# Designing a minibinder for a TerB family protein

The target is a TerB family tellurite resistance protein from Gammaproteobacteria.

Target sequence: MLDRIRAFFVAAEADPSDDPAALHLAAAALLIEVAKADHCLDQIEIERLRDALARDWGLSGHDLADLVAAARNVSDSSVSLHEHIDLINRRFSQQRKTDLVRSLWEVACADQQIHHYEEALIRRLADLLYVSHTDFIRTKHQVLDAPRNP

Starting binder: SALERLRRRMRSFLRAYREGTLMQEAAPMFSAAMALKRFVRRAEDVPLSGEERELVERLRALASSMISVLSENYSDPAARREVAEATRELA

The two are predicted to dock like this:
């Protein structure tokens, strides 16, 4: 009964900045920046962003909605992505950073085209995340060459 | 008691939140809010005393306030300070 409550707090004794939820917000903030690159956050971009977050992090229901709402507002209110990028660089493996860049392409490709401004932003983010140019190009083609309707 | 251990652990969590950059950075605040929501959800599956239920409801309100700030008012320092004050009251 109370033992489950205690087990939760034992598991949560780690530094809050090390918690997976902090990483989820940081990643969502980067996805939002790409999605709103043309100053319009349309429905198909929101859906691609929600799908990527659900797939990659196992989020659903109210937790996913809270994450997206927080990321949208923080992205609109924040003048800097430095804290998000720093957290990702400290905590993500190289493979997870590469997967994040792939997700950035998925959001950018929501309308089946990638605009020049979106590509330039993804290149800048990949550089800041230390994702190689080879992986930047490879993940772009993984998304562009993928079947969109099975 | 089980309640005293729960309060002690919650105080430690909230103190780390207060002493770190949690209130100044969105990711740590979101992490704290999600940790509180997970705790509240698990507590709802357990028979609780009136005192334990009251504590759980105050933690639910705090988590809701954190999400509201993150979702609507993050740029407003007064909104962040209000959450910090509510956090200190539970610690």
């Amino acid at each position: 009964m109370l033992d489950r409550i205690r087990a939760f707090f034992v598991a949560a004794e780690a530094d809050p900045s090390d918690d997976p939820a902090a990483l989820h917000l940081a990643a969502a903030a980067l996805l939002i920046e790409v999605a709103k690159a043309d100053h319009c956050l349309d429905q198909i971009e929101i859906e691609r962003l929600r799908d990527a977050l659900a797939r990659d992090w196992g989020l659903s229901g109210h937790d996913l909605a809270d994450l997206v709402a927080a990321a949208r507002n923080v992205s609109d209110s924040s003048v800097s992505l430095h804290e998000h990028i720093d957290l990702i660089n400290r905590r993500f493996s190289q493979q997870r950073k590469t997967d994040l860049v792939r997700s950035l392409w998925e959001v950018a490709c929501a309308d089946q085209q990638i605009h020049h401004y979106e590509e330039a932003l993804i290149r800048r983010l990949a550089d800041l995340l230390y994702v190689s140019h080879t992986d930047f190009i490879r993940t772009k083609h993984q998304v562009l060459d993928a079947p969109r309707n099975p | 008691s089980a309640l005293e251990r729960l309060r002690r652990r919650m105080r430690s969590f909230l103190r780390a939140y207060r002493e770190g950059t949690l209130m100044q950075e969105a990711a740590p605040m979101f992490s704290a809010a999600m940790a509180l929501k997970r705790f509240v959800r698990r507590a709802e599956d357990v028979p609780l005393s009136g005192e334990e239920r009251e504590l759980v409801e105050r933690l639910r309100a705090l988590a809701s306030s954190m999400i509201s700030v993150l979702s609507e008012n993050y740029s407003d320092p007064a909104a962040r300070r209000e959450v910090a004050e509510a956090t200190r009251e539970l610690a």

All structures and outcomes here are computed predictions, and none has been confirmed by experiment.

## Binder helix 1 and the start of helix 2

Trial 1, R5N, is predicted to improve binding over the starting design. In binder helix 1, R5 lies near the target's positively charged R6, whereas the neutral N5 hydrogen-bonds to target D15 in a shifted pose. Relief of charge repulsion probably contributes. This variant becomes the running best.

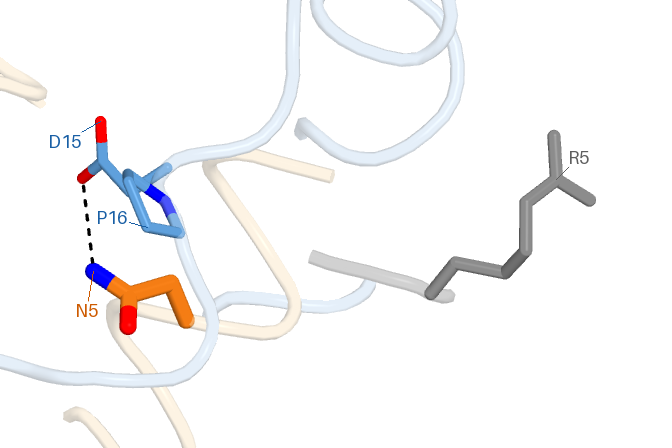
R5N near target D15 and P16, with the old binder laid onto the new pose (old side chain gray, new one orange, target residues blue). The close-ups each come from a single predicted structure, whose polar contacts are dashed; the text goes by what most predictions agree on, which may be fewer bonds.

Trial 2, R9K, leaves predicted binding about unchanged. Binder R9 packs against target D19 and forms a salt bridge with it, while lysine keeps the charge but finds no lasting partner. The bridge therefore seems dispensable here. The running best retains R9.

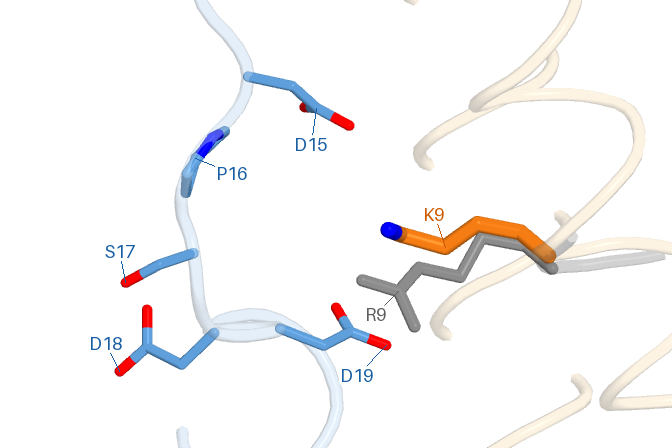
R9K beside the target stretch from D15 to D19.

In trial 3, M23Q is predicted to impair binding. Methionine in binder helix 2 rests on target V79, E83 and H84. Glutamine makes no stable contact in this variant, and the pose shifts, suggesting that the lost packing goes uncompensated. The substitution is dropped.

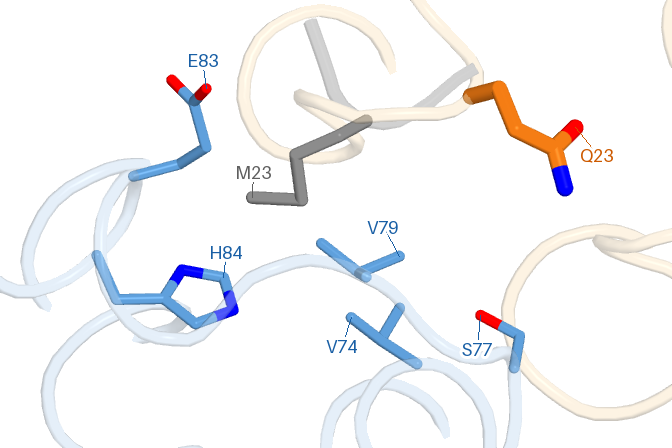
M23Q with target V79, E83 and H84.

Trial 4 combines L3Y/M10H/L59Y and is also predicted to impair binding. Binder L3 and L59 pack against target L2, which M10 grazes. In the shifted pose, neither tyrosine holds a contact and H10 only brushes target F9. Larger or more polar groups may fit poorly around L2, and none is kept.

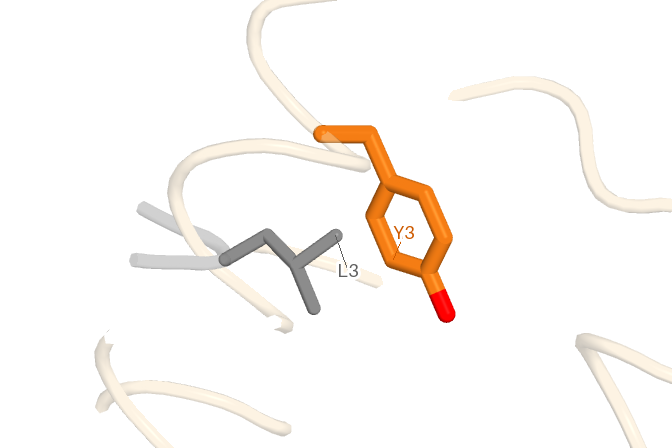
L3Y with the old binder laid onto the new pose and no target residue near enough to draw.

## Binder helices 2 and 3

For trial 5, R42E/L55E/E72Q is predicted to impair binding. Binder R42 loses its hydrogen bond to the backbone of target E13, and L55 its packing on target M1 and I5, while position 72 still skims target N73. The pose moves. Glutamate plausibly suits neither an acidic neighborhood nor a hydrophobic one, and the running best stands.

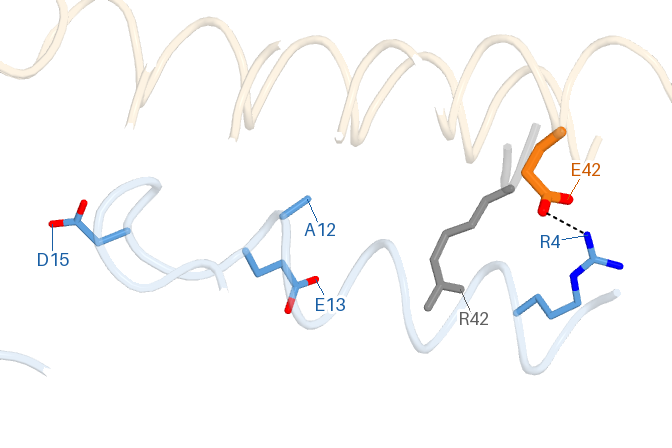
R42E near target R4, A12, E13 and D15.

Trial 6, I67H/E72S/A91I, is predicted to impair binding and is discarded. Binder position 67 still packs on target D66, position 72 still skims target N73, and position 91 stays at the fringe of target M1 and L2. These nearly unchanged contacts do not explain the result.

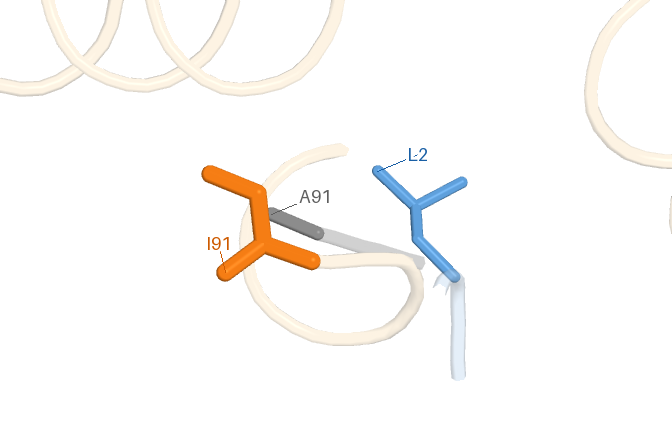
A91I beside target L2.

Trial 7 brings M23Q/F30Y/S71T, which is predicted to improve binding. This time binder Q23 hydrogen-bonds to target S78 and the backbone of S80, and packs on E83. Y30 keeps the phenylalanine's contacts with target A21, L25 and L67, but not those with D66 and A70. T71, with its extra methyl group, covers target A70 as well as A69.

Since M23Q alone was unfavorable, its effect may depend on its companions, or they may outweigh it. All three enter the running best.

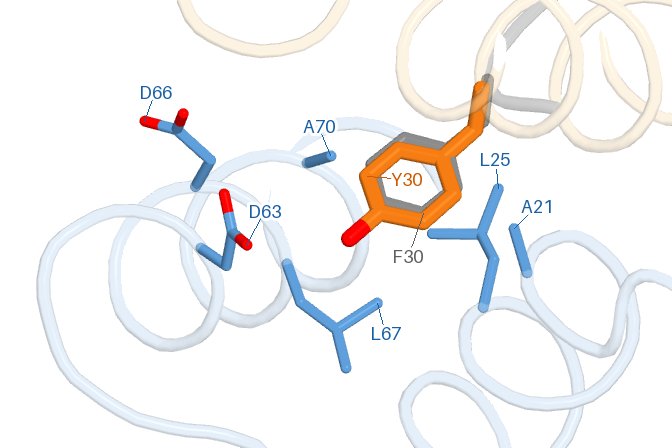
F30Y among target A21, L25, D63, D66, L67 and A70.

In trial 8, L3Y/I67M/E72P is predicted to impair binding. Binder Y3 keeps target L2, adds a hydrogen bond to its backbone and trades target V10 for R6. M67 stays on target D66, and P72 packs on target N73. Despite these contacts, the pose shifts and Q23 leaves target E83. Proline may distort binder helix 3, though its effect is not isolated. The set is dropped.

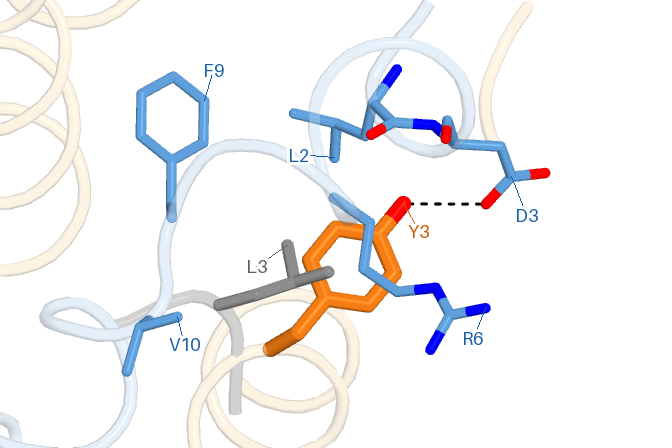
L3Y with target L2, D3, R6, F9 and V10.

## Around target F9 and V74

Trial 9, Y74F, is predicted to impair binding, so tyrosine stays. Either ring packs on target V74 from the binder loop after helix 3. Without the hydroxyl, however, the pose shifts and binder L3 and R7 lose target L2. The local contacts do not reveal why the hydroxyl matters.

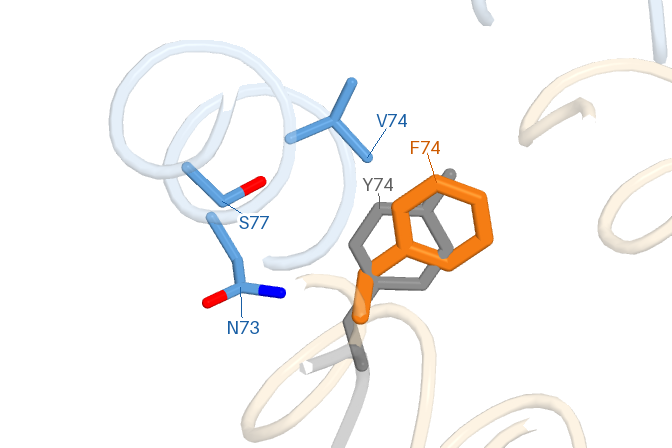
Y74F beside target N73, V74 and S77.

With T71Y in trial 10, the prediction is that binding is severely impaired. Binder T71 lies against target A69 and A70, and the tyrosine variant yields no reliable pose. Serine and threonine both fit here, so a large ring probably lacks room against the target helix. T71 is retained.

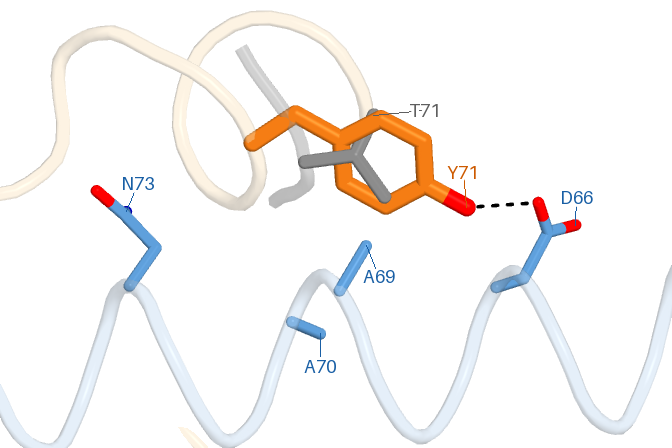
T71Y with target D66, A69, A70 and N73.

Trial 11, A43L, is predicted to impair binding as well. Alanine in binder helix 2 packs on target F9, whereas leucine meets F8 instead. Nearby, binder V46 loses target F8 and L48 loses target F9, suggesting that the extra bulk disrupts a close-fitting hydrophobic cluster. Alanine remains.

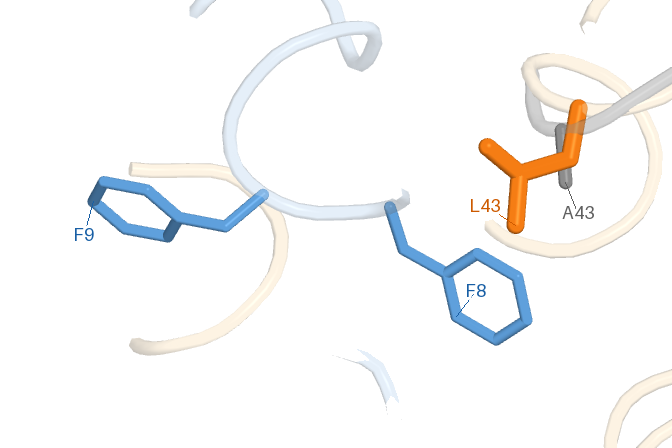
A43L next to target F8 and F9.

## The polar contacts and aromatic ring of binder helix 2

Trial 12 tests Q23H/L55M/E72L, which is predicted to impair binding. Binder H23 loses the glutamine's contacts with target S78, S80 and E83, and M55 loses the leucine's packing on target M1, R4 and I5. L72 remains marginal to target N73. The pose shifts, perhaps because separate patches loosen together, and the running best is unchanged.

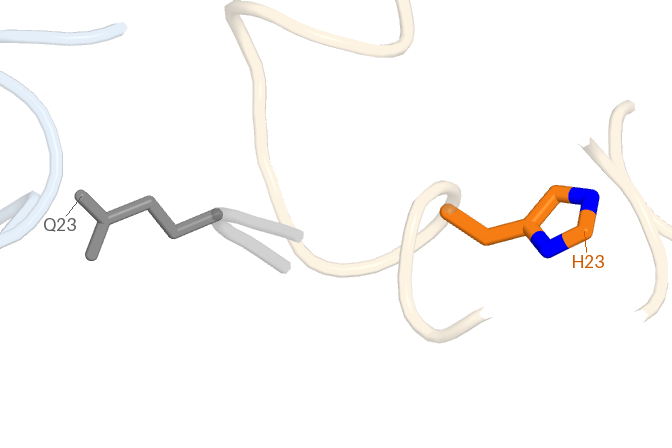
Q23H with the old binder laid onto the new pose and no target residue within drawing range.

In trial 13, R9P/Q24L/K37N is predicted to impair binding greatly and is rejected. Binder P9 loses the arginine's contacts with target S17 and D19. L24 replaces the glutamine's hydrogen bond and packing at target E83 with a backbone hydrogen bond. N37 gives up the salt bridges to target D63 and D66.

Because R9K lost the D19 bridge at no evident cost, proline's disruption of helix 1 and the missing charge at 37 are likelier causes.

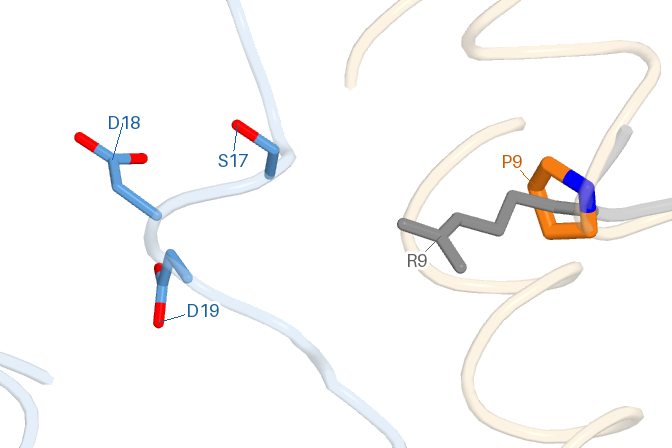
R9P near target S17, D18 and D19.

Trial 14, Y30F/V46L/I67A, is predicted to impair binding severely, leaving no trustworthy pose. In the running best, which is kept, binder Y30 packs on target A21, L25 and L67, V46 on target F8 and F9, and I67 on target D66. Earlier designs accommodated F30, so crowding at 46 or lost packing at 67 may contribute.

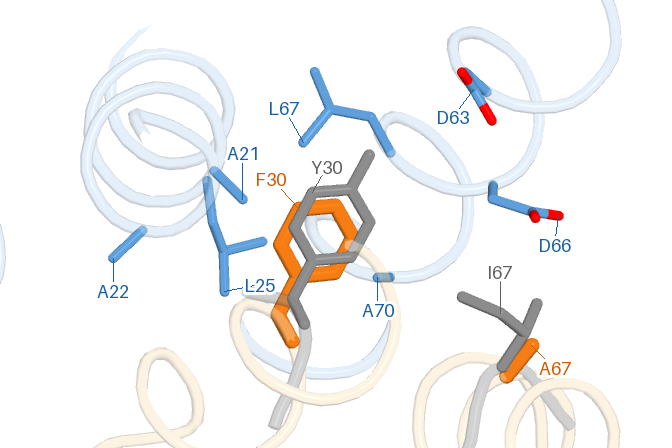
Y30F and I67A near target A21, L25, D66 and L67.

## The binder's N-terminus and the rim of the interface

Trial 15, L6I, is predicted to impair binding, and leucine stays. Binder L6 only grazes target L2. Isoleucine packs on target F9, but the pose shifts, parting binder S1 from target V10 and binder L3 and R7 from target L2. Its branching near the backbone may reposition helix 1.

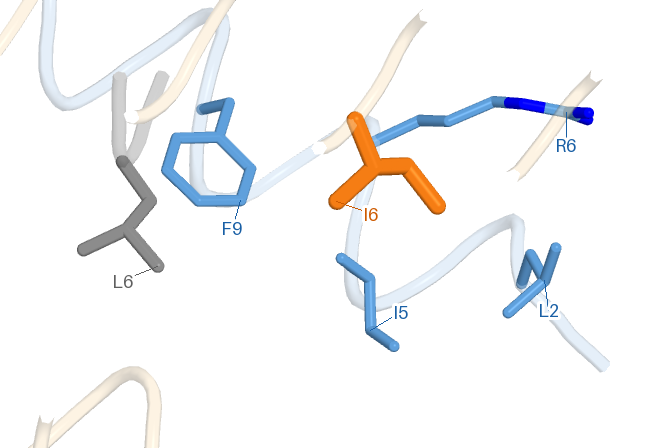
L6I with target L2, I5, R6 and F9, the old binder laid onto the new pose.

For trial 16, P28A/A32L/E72A is predicted to improve binding. Binder positions 28 and 32 hold no persistent target contact before or after, and 72 still only skims target N73. Elsewhere, binder T21 gains packing and a hydrogen bond at target E83, and V69 a backbone hydrogen bond to target N73, while some other contacts lapse.

The benefit is probably indirect: replacing proline could steady helix 2, and alanine and leucine both favor helices. The set joins the running best, with no member individually credited.

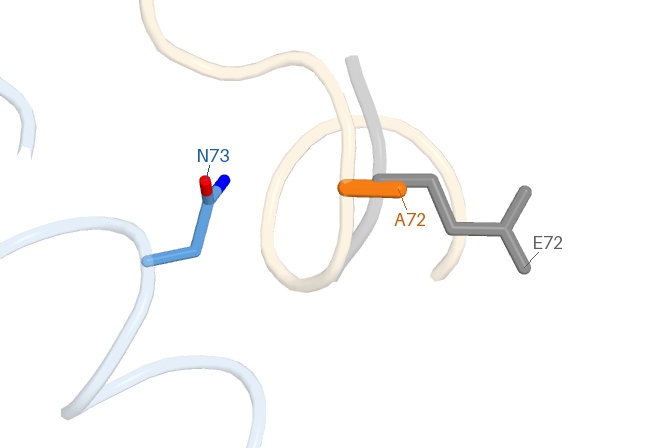
E72A beside target N73.

Trial 17, S1M/Y30I/S49Y, is predicted to impair binding heavily, and no dependable pose emerges. Beforehand, binder S1 packs on target V10, Y30 on target A21, L25 and L67, and S49 brushes target R6. Isoleucine may not fill the ring's hydrophobic site, although either enlarged loop residue could also interfere. None is adopted.

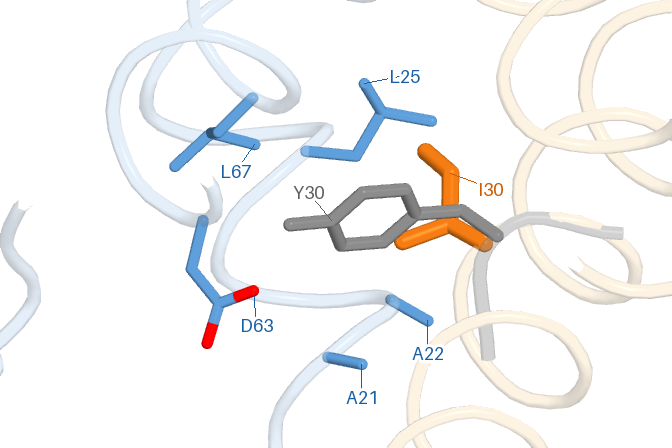
Y30I near target A21, L25 and L67, with the variant laid onto the earlier design's pose.

In trial 18, Q23H/E51R/L70N is predicted to impair binding markedly and is discarded. Binder H23 keeps the packing and hydrogen bond at target H84 but trades target V79 and E83 for V74. R51 loses the glutamate's faint contact with target R4, possibly through repulsion, and N70 preserves the backbone hydrogen bond to target N73. The pose shifts and binder T21 leaves target E83, though these changes hardly explain so large an effect.

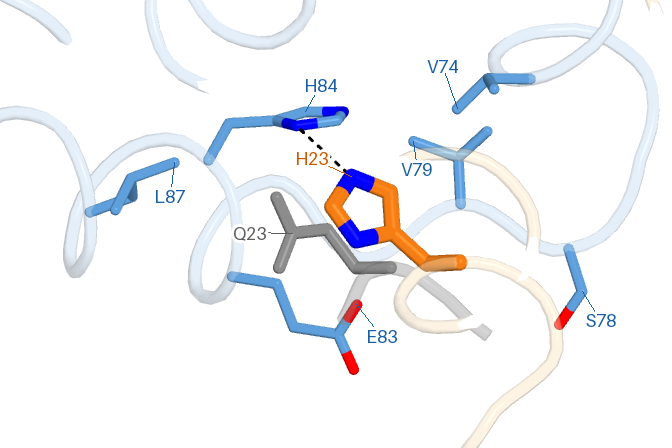
Q23H with target V74, V79, E83 and H84.

## What the target wants from a binder

The best design overall comes from trial 16 and carries R5N/M23Q/P28A/F30Y/A32L/S71T/E72A. It is predicted to bind far better than the starting design, with a confidently modelled interface.

Final binder: SALENLRRRMRSFLRAYREGTLQQEAAAMYSLAMALKRFVRRAEDVPLSGEERELVERLRALASSMISVLTANYSDPAARREVAEATRELA

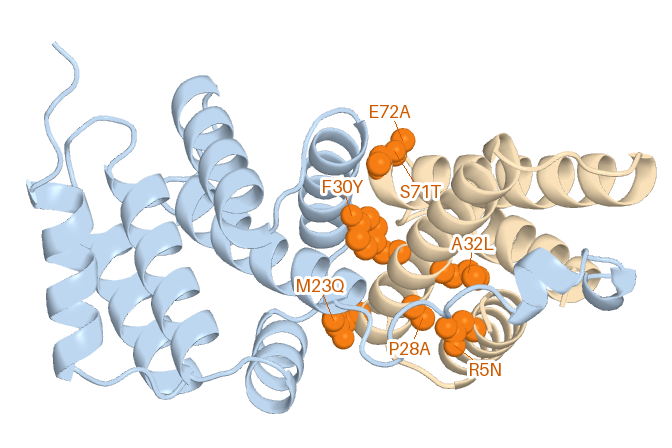
The final complex, with the target pale blue, the binder pale orange and side chains that differ from the start as orange spheres.

The predictions favor close hydrophobic packing on the target's N-terminal region: leucines at binder 3, 55 and 59 against target M1, L2 and I5, and binder F39, a small A43, V46 and L48 around target F8 and F9. They also favor an aromatic ring at binder 30 against target A21, L25 and L67, a small residue at 71 against target A69 and A70, and tyrosine at 74 against target V74.

Among polar contacts, the favored design places positive K37 and R41 toward target D63 and D66, and hydrogen-bonding T21 and Q23 toward target E83 and H84. Binder 5 does better with neutral asparagine than with arginine, while 9 accepts arginine or lysine.

The clearest things to avoid, according to the predictions, are bulk at binder 43 or 71, isoleucine at 6 and phenylalanine at 74. Proline within helices, tyrosine at 3, histidine at 23 and glutamate at 42 or 55 also look unfavorable, though that evidence comes only from combined substitutions.